The starting design was a 72-residue helical minibinder set against a surface made mostly of loops on its target, Activator of Hsp90 ATPase homolog 1-like protein. All structures and binding effects described here were computed, not measured.

Target sequence: MGAARALELRAVTVDGLVEVVPYVDGRSLVDVVGRFESARGYSPAGAYGGLVPAFFRYGDAAHQWYGRGRVPAGGRAWVLACDCHEAGCWPFEVAVDADTTTVTWRDLTQPFRPEWDYSALGPFTFDRAQYDDAVRAVAHLFG

Starting binder: GAELTDRIRRRVVRELGDRLLARLADKIFRSARRHGRSIEEMVEHFAFLEAFNPENMREIARVLRRVVREEA

Backbone model:
């Protein structure tokens, strides 16, 4: 298991809507995934933005970041949304393994392109307490 | 073709009464075109979105199905 990464969830306003964008070790996950996709010749590449609370209707946000949301089910989460603002249109999906010390995002997937291979990008392992702090910092935006 | 797809998009956007939903529909439509979806695939995509996000998607999907029928 590699060294734990630092998660920050940043609320930014784009065209009058709040987006919640994950940053991993100071790098936007939108950029990280988009660059990975571009390097592999995947098209479209980087067609993401942060989750948009105004349109997020997939369950309690606190449960979602721990893989316990209604959509997607089965221990998974959408951590990026489509750049159209509707997450279900083009989500970036991870399996979430959480225990008392760590949270790990694994099995990184673009659900509409199951043949796209992200095994070289992940997994991402975070310190549990730091992850919890990041989630608490934006929980109020999801109501 | 592309001309018909664009005409359908414009009609759907115009015929939605809620401006925020019309903006969302336009963005979803343009994204679906960027992902290579045909009109038939777009209808299925909006129905898929409606199934798990009905609060936002029900009216959009309803208008799209009607417009597609009328343009056929």
């Amino acid at each position: 298991m590699g060294a734990a990464r630092a998660l920050e969830l940043r609320a930014v306003t784009v065209d009058g809507l709040v987006e919640v964008v994950p940053y991993v070790d100071g790098r936007s996950l939108v950029d990280v995934v988009g660059r990975f996709e571009s390097a592999r010749g995947y098209s479209p590449a980087g067609a993401y933005g942060g989750l948009v609370p105004a349109f997020f209707r997939y369950g309690d946000a606190a449960h979602q970041w721990y893989g316990r949301g209604r959509v997607p089910a089965g221990g998974r989460a959408w951590v990026l949304a489509c750049d159209c603002h509707e997450a279900g249109c083009w989500p970036f999906e991870v399996a979430v393994d959480a225990d008392t010390t760590t949270v790990t995002w694994r099995d990184l997937t673009q659900p509409f392109r199951p043949e796209w291979d992200y095994s070289a990008l992940g997994p991402f392992t975070f310190d549990r307490a730091q992850y919890d702090d990041a989630v608490r910092a934006v929980a109020h935006l999801f109501g | 073709g592309a001309e018909l797809t664009d005409r359908i998009r414009r009609r759907v956007v115009r015929e939605l009464g809620d401006r925020l939903l019309a903006r969302l529909a336009d963005k979803i439509f343009r994204s679906a075109r960027r992902h290579g979806r045909s009109i038939e695939e777009m209808v299925e995509h909006f129905a898929f979105l409606e199934a798990f996000n009905p609060e936002n998607m029900r009216e959009i999907a309803r208008v799209l199905r009607r417009v597609v029928r009328e343009e056929a």

Along the binder's second helix, Leu20 and Leu24 rested on target Phe55, Lys27 lay against target Cys84 and His85, and Arg34 formed a salt bridge with target Asp83. The third helix covered target Gly88 and Cys89 and set its Phe52 among target Tyr58, Val71 and Trp78. In the fourth helix, Glu55 paired with target Arg57.

## Step 1: Positions 37 and 57

Changing binder arginine 37 to isoleucine and methionine 57 to leucine made predicted affinity fall. Both original residues only grazed the target, whereas Ile37, in a loop, met target Trp90 and Leu57, in the fourth helix, met target Glu86. Polar contacts appeared elsewhere too, although binder Leu49 lost touch with Glu86. These contacts did not explain the decline, and the starting design remained the baseline.

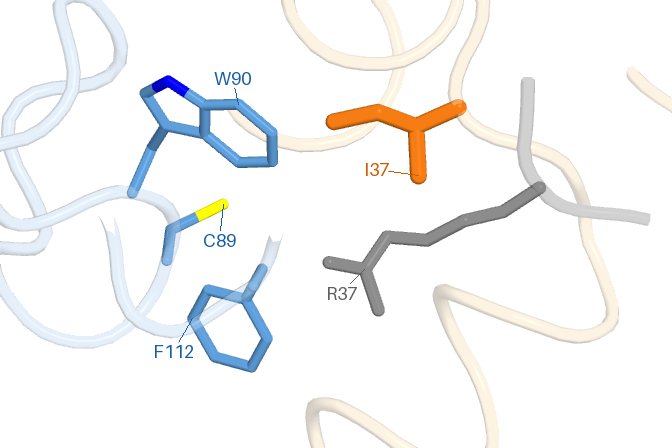
Arginine 37 (gray) to isoleucine (orange), with target Cys89, Trp90 and Phe112 in blue. Only one of the repeated predictions is pictured each time, with dashes for its possible hydrogen bonds; the discussion ignores those that don't recur across predictions.

## Step 2: Position 34

Arginine 34 to methionine scored below the baseline. The arginine had paired with target Asp83, and the variant could not be placed reliably on the target. Methionine is long but uncharged, so the missing salt bridge was the likely cause.

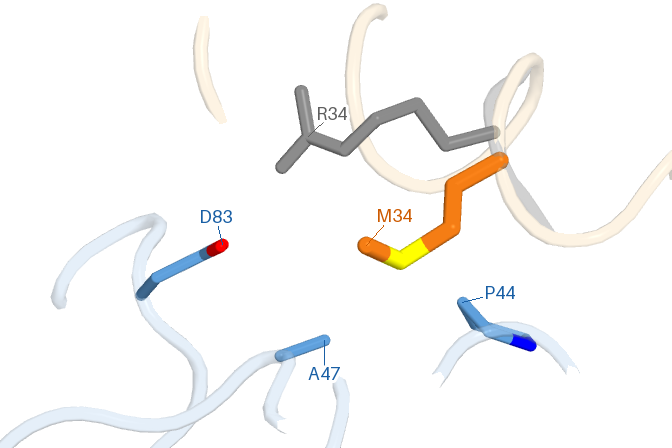
Arginine 34 to methionine, overlaid on the earlier pose, with target Pro44, Ala47 and Asp83.

## Step 3: Positions 24 and 45

The predicted effect of leucine 24 to valine with histidine 45 to serine was strongly negative. Leu24 had leaned on target Phe55 and His45 on target Cys89, and without them no dependable binding arrangement emerged. Both replacements shortened a contacting side chain and probably removed packing, though their shares could not be separated.

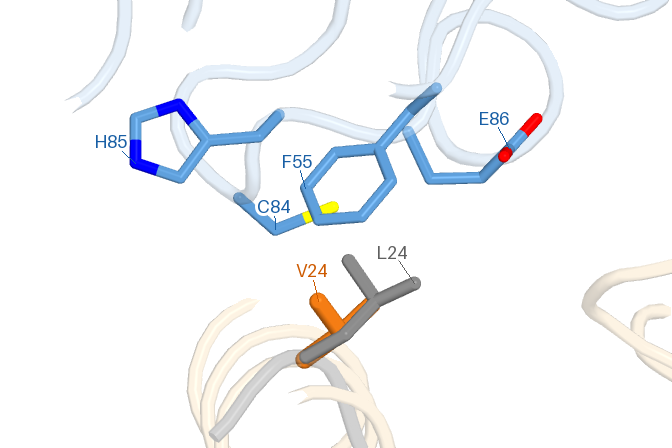
Leucine 24 to valine, beside target Phe55, Cys84, His85 and Glu86.

## Step 4: Position 46

With phenylalanine 46 changed to leucine, predicted affinity rose. Neither residue made a lasting contact with the target from this third-helix position. However, neighboring His45 gained a hydrogen bond to the backbone of target Gly88, and binder Asn56 settled against target Phe55, while binder Glu55 lost its packing against target Arg57. The benefit may have been indirect, through a small adjustment in how the helix sat. Leu46 joined the baseline.

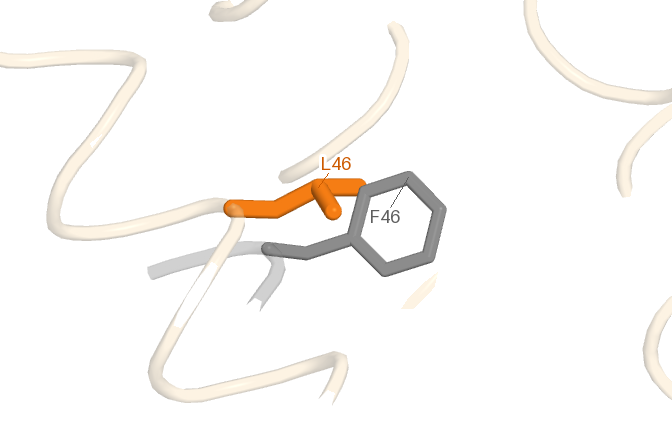
Phenylalanine 46 to leucine, with no target residue near enough to show.

## Step 5: Positions 6 and 59

Predicted affinity decreased with aspartate 6 to glutamate and glutamate 59 to arginine. These positions, in the first and fourth helices, had no steady hold on the target before or after. The only new contact, between binder His35 and target Pro44, offered no explanation, and the pair was dropped.

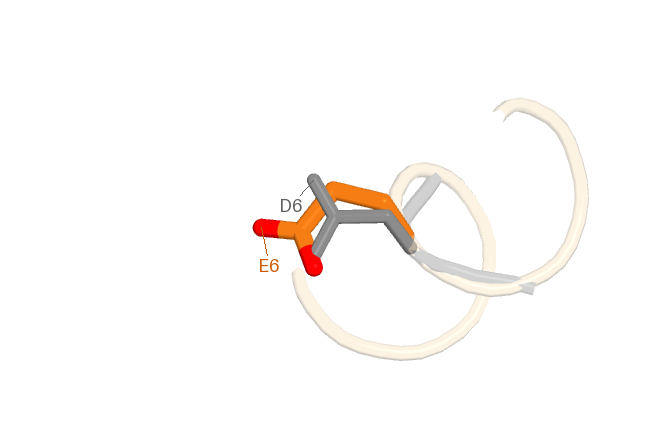
Aspartate 6 to glutamate, with the old binder overlaid on the new pose and no target residue within range.

## Step 6: Positions 35 and 55

Histidine 35 to tryptophan, together with glutamate 55 to tyrosine, had a negative predicted effect. His35 had touched target Trp90, whereas the larger ring lay against target Pro44 and Ala47. Binder Tyr55 rested on target Arg57 but could not reproduce the glutamate's salt bridge. Giving up that charge pair plausibly contributed, although either replacement could have been responsible.

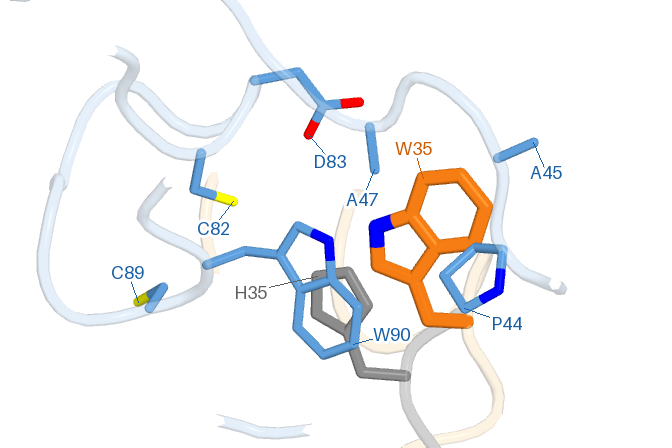
Histidine 35 to tryptophan, among target residues including Pro44, Ala47, Asp83 and Trp90.

## Step 7: Positions 27 and 45

Lysine 27 to tryptophan with histidine 45 to phenylalanine scored far below the baseline. Lys27 had lain along target Cys84 and His85, while His45 had touched target Cys89 and Phe112 and hydrogen-bonded to the Gly88 backbone. The variant's placement was uncertain. A phenylalanine side chain cannot make that bond, and a rigid tryptophan may have fitted poorly where a flexible lysine had been.

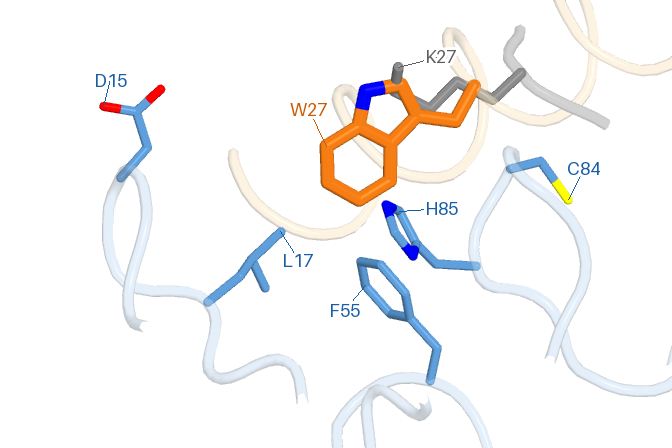
Lysine 27 to tryptophan, with target Asp15, Leu17, Phe55, Cys84 and His85.

## Step 8: Positions 20 and 27

When leucine 20 and lysine 27 were both changed to glutamate, predicted affinity fell steeply. No convincing complex remained to inspect, but the old contacts suggested two problems. Glu20 would put a charge against the hydrophobic ring of target Phe55, and Glu27 would bring a negative charge near target Asp15 and Asp83.

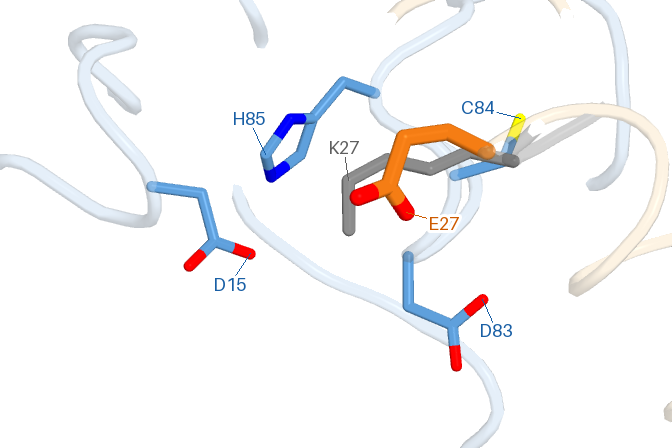
Lysine 27 to glutamate, near target Asp15, Asp83, Cys84 and His85.

## Step 9: Position 55

Glutamate 55 to arginine produced a large decrease in predicted affinity. The new side chain touched target Arg57, but a salt bridge had become two positive charges at close range. Lost attraction and added repulsion were the likely reasons, consistent with the milder setback of the pair that had put neutral tyrosine here.

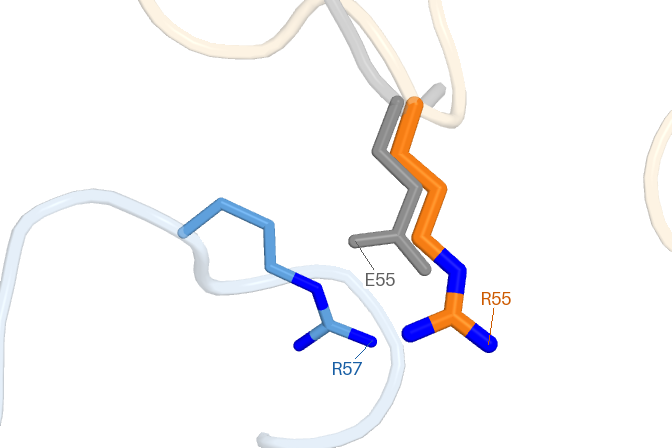
Glutamate 55 to arginine, next to target Arg57.

## Step 10: Positions 23 and 27

Arginine 23 to tyrosine and lysine 27 to arginine together scored above the baseline. Arg23 had offered a hydrogen bond to the backbone of target Asp15. Tyr23 instead nestled against target Leu17, Phe55 and His85 and hydrogen-bonded to that histidine. Arg27 kept the lysine's packing, adding a salt bridge to target Asp15 and hydrogen bonds to His85 and the backbone of Asp83 and Cys84.

A hydroxyl-bearing ring seemed to suit this partly hydrophobic patch, and arginine's broad tip can reach several acceptors at once. Although binder Asn53 and Asn56 lost contacts with target Phe55, both replacements were carried forward.

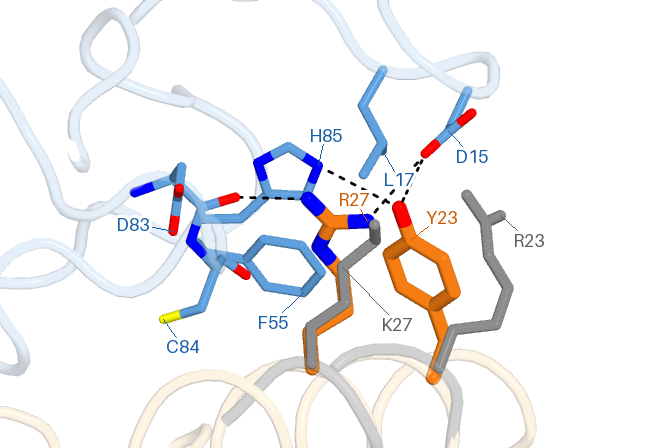
Arginine 23 to tyrosine and lysine 27 to arginine, with target Asp15, Leu17, Phe55, Asp83, Cys84 and His85.

## Step 11: Position 24

For leucine 24 to proline, the predicted effect was strongly negative. The leucine had sat against target Phe55 and His85, and the variant had no well-defined position on the target. Proline lacks the amide hydrogen a helix needs, so it probably distorted the second helix while also, like valine, lacking leucine's reach.

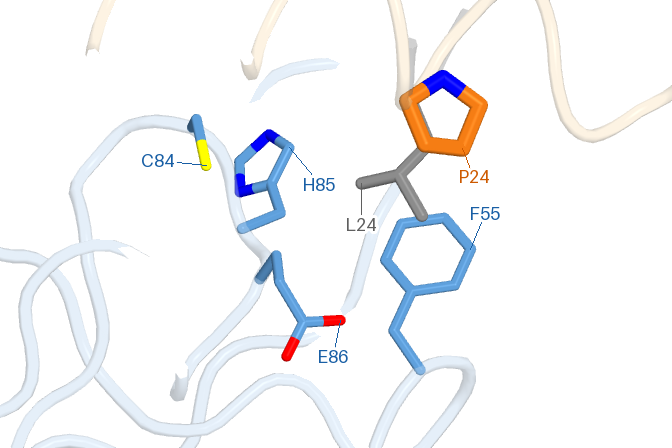
Leucine 24 to proline, beside target Phe55, Cys84, His85 and Glu86.

## Step 12: Positions 27 and 35

Arginine 27 to tyrosine with histidine 35 to leucine made predicted affinity fall sharply. Arg27 had linked target Asp15 to the loop from Asp83 to His85, and His35 had rested on target Cys89 and Trp90. The new arrangement was too uncertain to read. Losing the arginine's polar network was a plausible cause, though Leu35 may also have hurt.

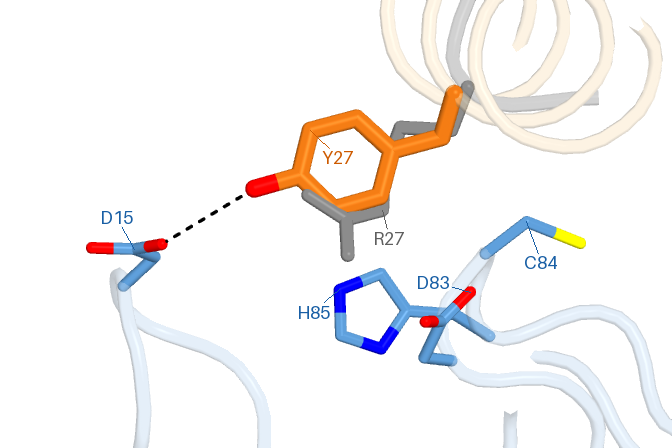
Arginine 27 to tyrosine, with target Asp15, Asp83, Cys84 and His85.

## Step 13: Positions 49 and 52

The variant combining leucine 49 to glutamine and phenylalanine 52 to alanine scored far below the baseline. Leu49 had covered target Gly88, and Phe52 had met target Tyr58 and Val71. Making one polar and removing the other's ring presumably stripped much of the third helix's hydrophobic contact, and no reliable complex was predicted.

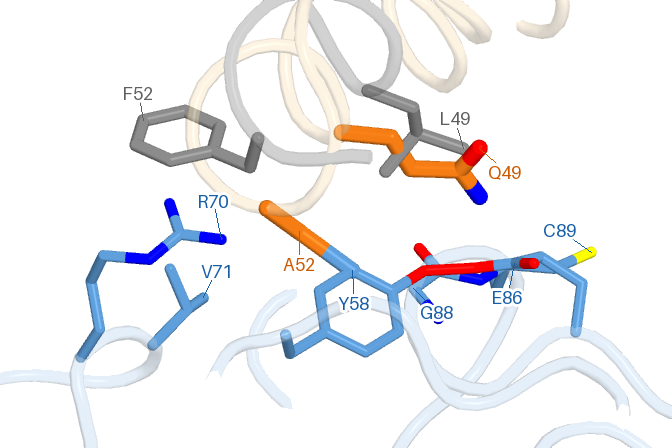
Leucine 49 to glutamine and phenylalanine 52 to alanine, with target Tyr58, Arg70, Val71, Glu86, Gly88 and Cys89.

## Step 14: Position 52

Phenylalanine 52 to histidine left predicted affinity about the same. Histidine kept the contact with target Val71 and the hydrogen bond from its own backbone to target Arg70, but no longer reached target Tyr58. A smaller, more polar ring was apparently adequate, perhaps helped by contacts gained elsewhere. The baseline kept phenylalanine.

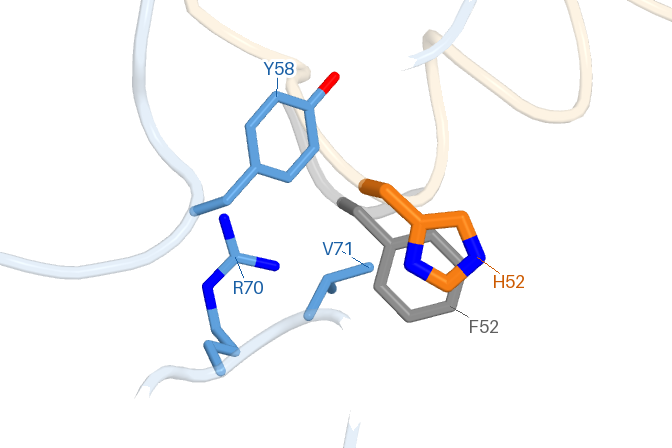
Phenylalanine 52 to histidine, near target Tyr58, Arg70 and Val71.

## Step 15: Positions 45 and 52

After histidine 45 to arginine and phenylalanine 52 to tryptophan, predicted affinity increased. Arg45 preserved the packing against target Cys89 and Phe112 and added a hydrogen bond to the Cys89 backbone. Trp52 retained target Arg70 and Val71 while exchanging Tyr58 for Trp78. On the second helix, Ser31 gained a hydrogen bond to target Asp83, and His35 let go of target Trp90 and Arg113. The longer hydrogen-bond donor, the broader ring or both may have helped, and the two entered the baseline together.

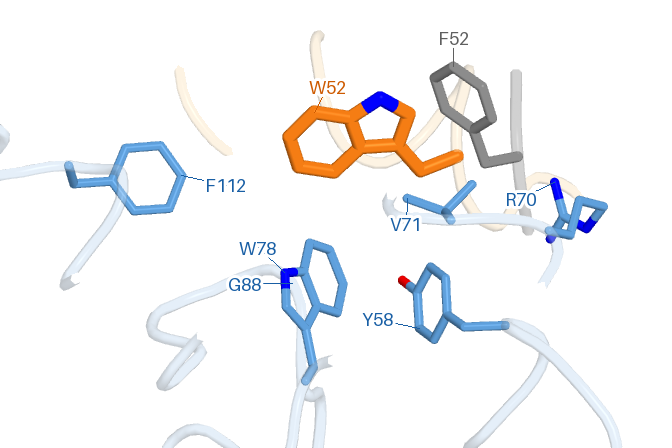
Phenylalanine 52 to tryptophan, with target Tyr58, Arg70, Val71, Trp78, Gly88 and Phe112.

## Step 16: Positions 23 and 35

Tyrosine 23 to leucine with histidine 35 to asparagine had a large negative predicted effect. Tyr23 had hydrogen-bonded to target Asp15 and His85 and lain against Leu17 and Phe55, whereas leucine only brushed Leu17. Asn35 kept target Pro44 but lost the histidine's contact with Ala47 and its hydrogen bond to Asp83. Either set of losses could have mattered.

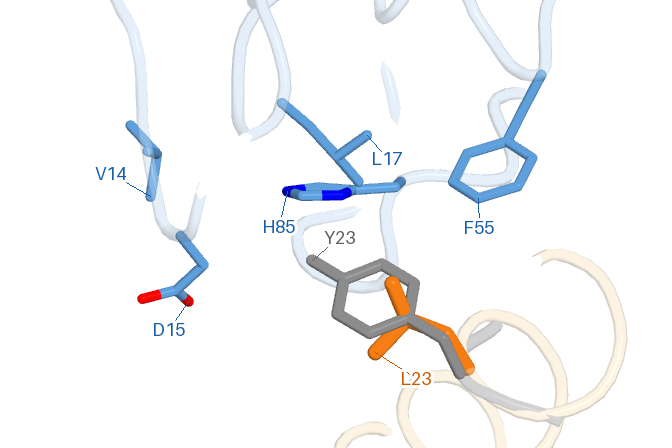
Tyrosine 23 to leucine, with target Val14, Asp15, Leu17, Phe55 and His85.

## Step 17: Position 23

Tyrosine 23 to leucine on its own also scored far below the baseline, so the change at position 35 was not needed for a large loss. Leucine met target Leu17 but gave up the tyrosine's other contacts, and new packing by binder Leu24 and Trp52 did not compensate. Hydrophobicity alone seemed a poor substitute for a ring and a hydroxyl.

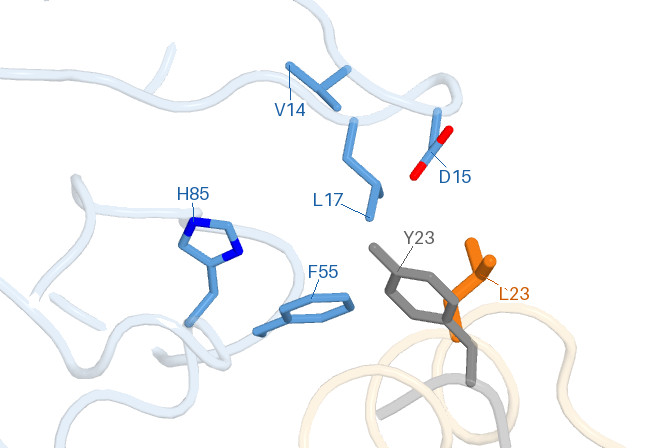
Tyrosine 23 to leucine as a single replacement, beside target Val14, Asp15, Leu17, Phe55 and His85.

## The resulting design

The best design carried Tyr23, Arg27, Arg45, Leu46 and Trp52. It scored far above the starting design, and its interface was predicted with confidence.

Final binder: GAELTDRIRRRVVRELGDRLLAYLADRIFRSARRHGRSIEEMVERLAFLEAWNPENMREIARVLRRVVREEA

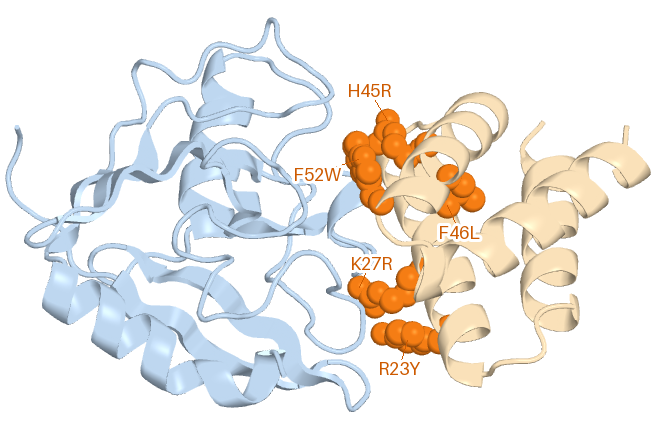
The final complex, with the target pale blue, the binder pale orange and the side chains that differ from the start as orange spheres.

On the binder's second helix, the predictions favored tyrosine at 23 and arginine at 27 to engage target Asp15 and His85, leucines at 20 and 24 over target Phe55, and a positive residue at 34 opposite target Asp83. On the third, they favored a hydrogen-bond donor such as arginine at 45, leucine at 49 over target Gly88, and an aromatic ring at 52 against target Val71, with leucine at 46 helping from outside the interface. Binder position 55 did best with a negative charge facing target Arg57.

Single replacements supported the preferences at 23, 24, 34, 46 and 55, while the others rested mainly on paired changes. The predictions argued against proline in the second helix, like charges facing each other, bulky rings at 27, and cutting back or charging the side chains that covered the target's hydrophobic patches.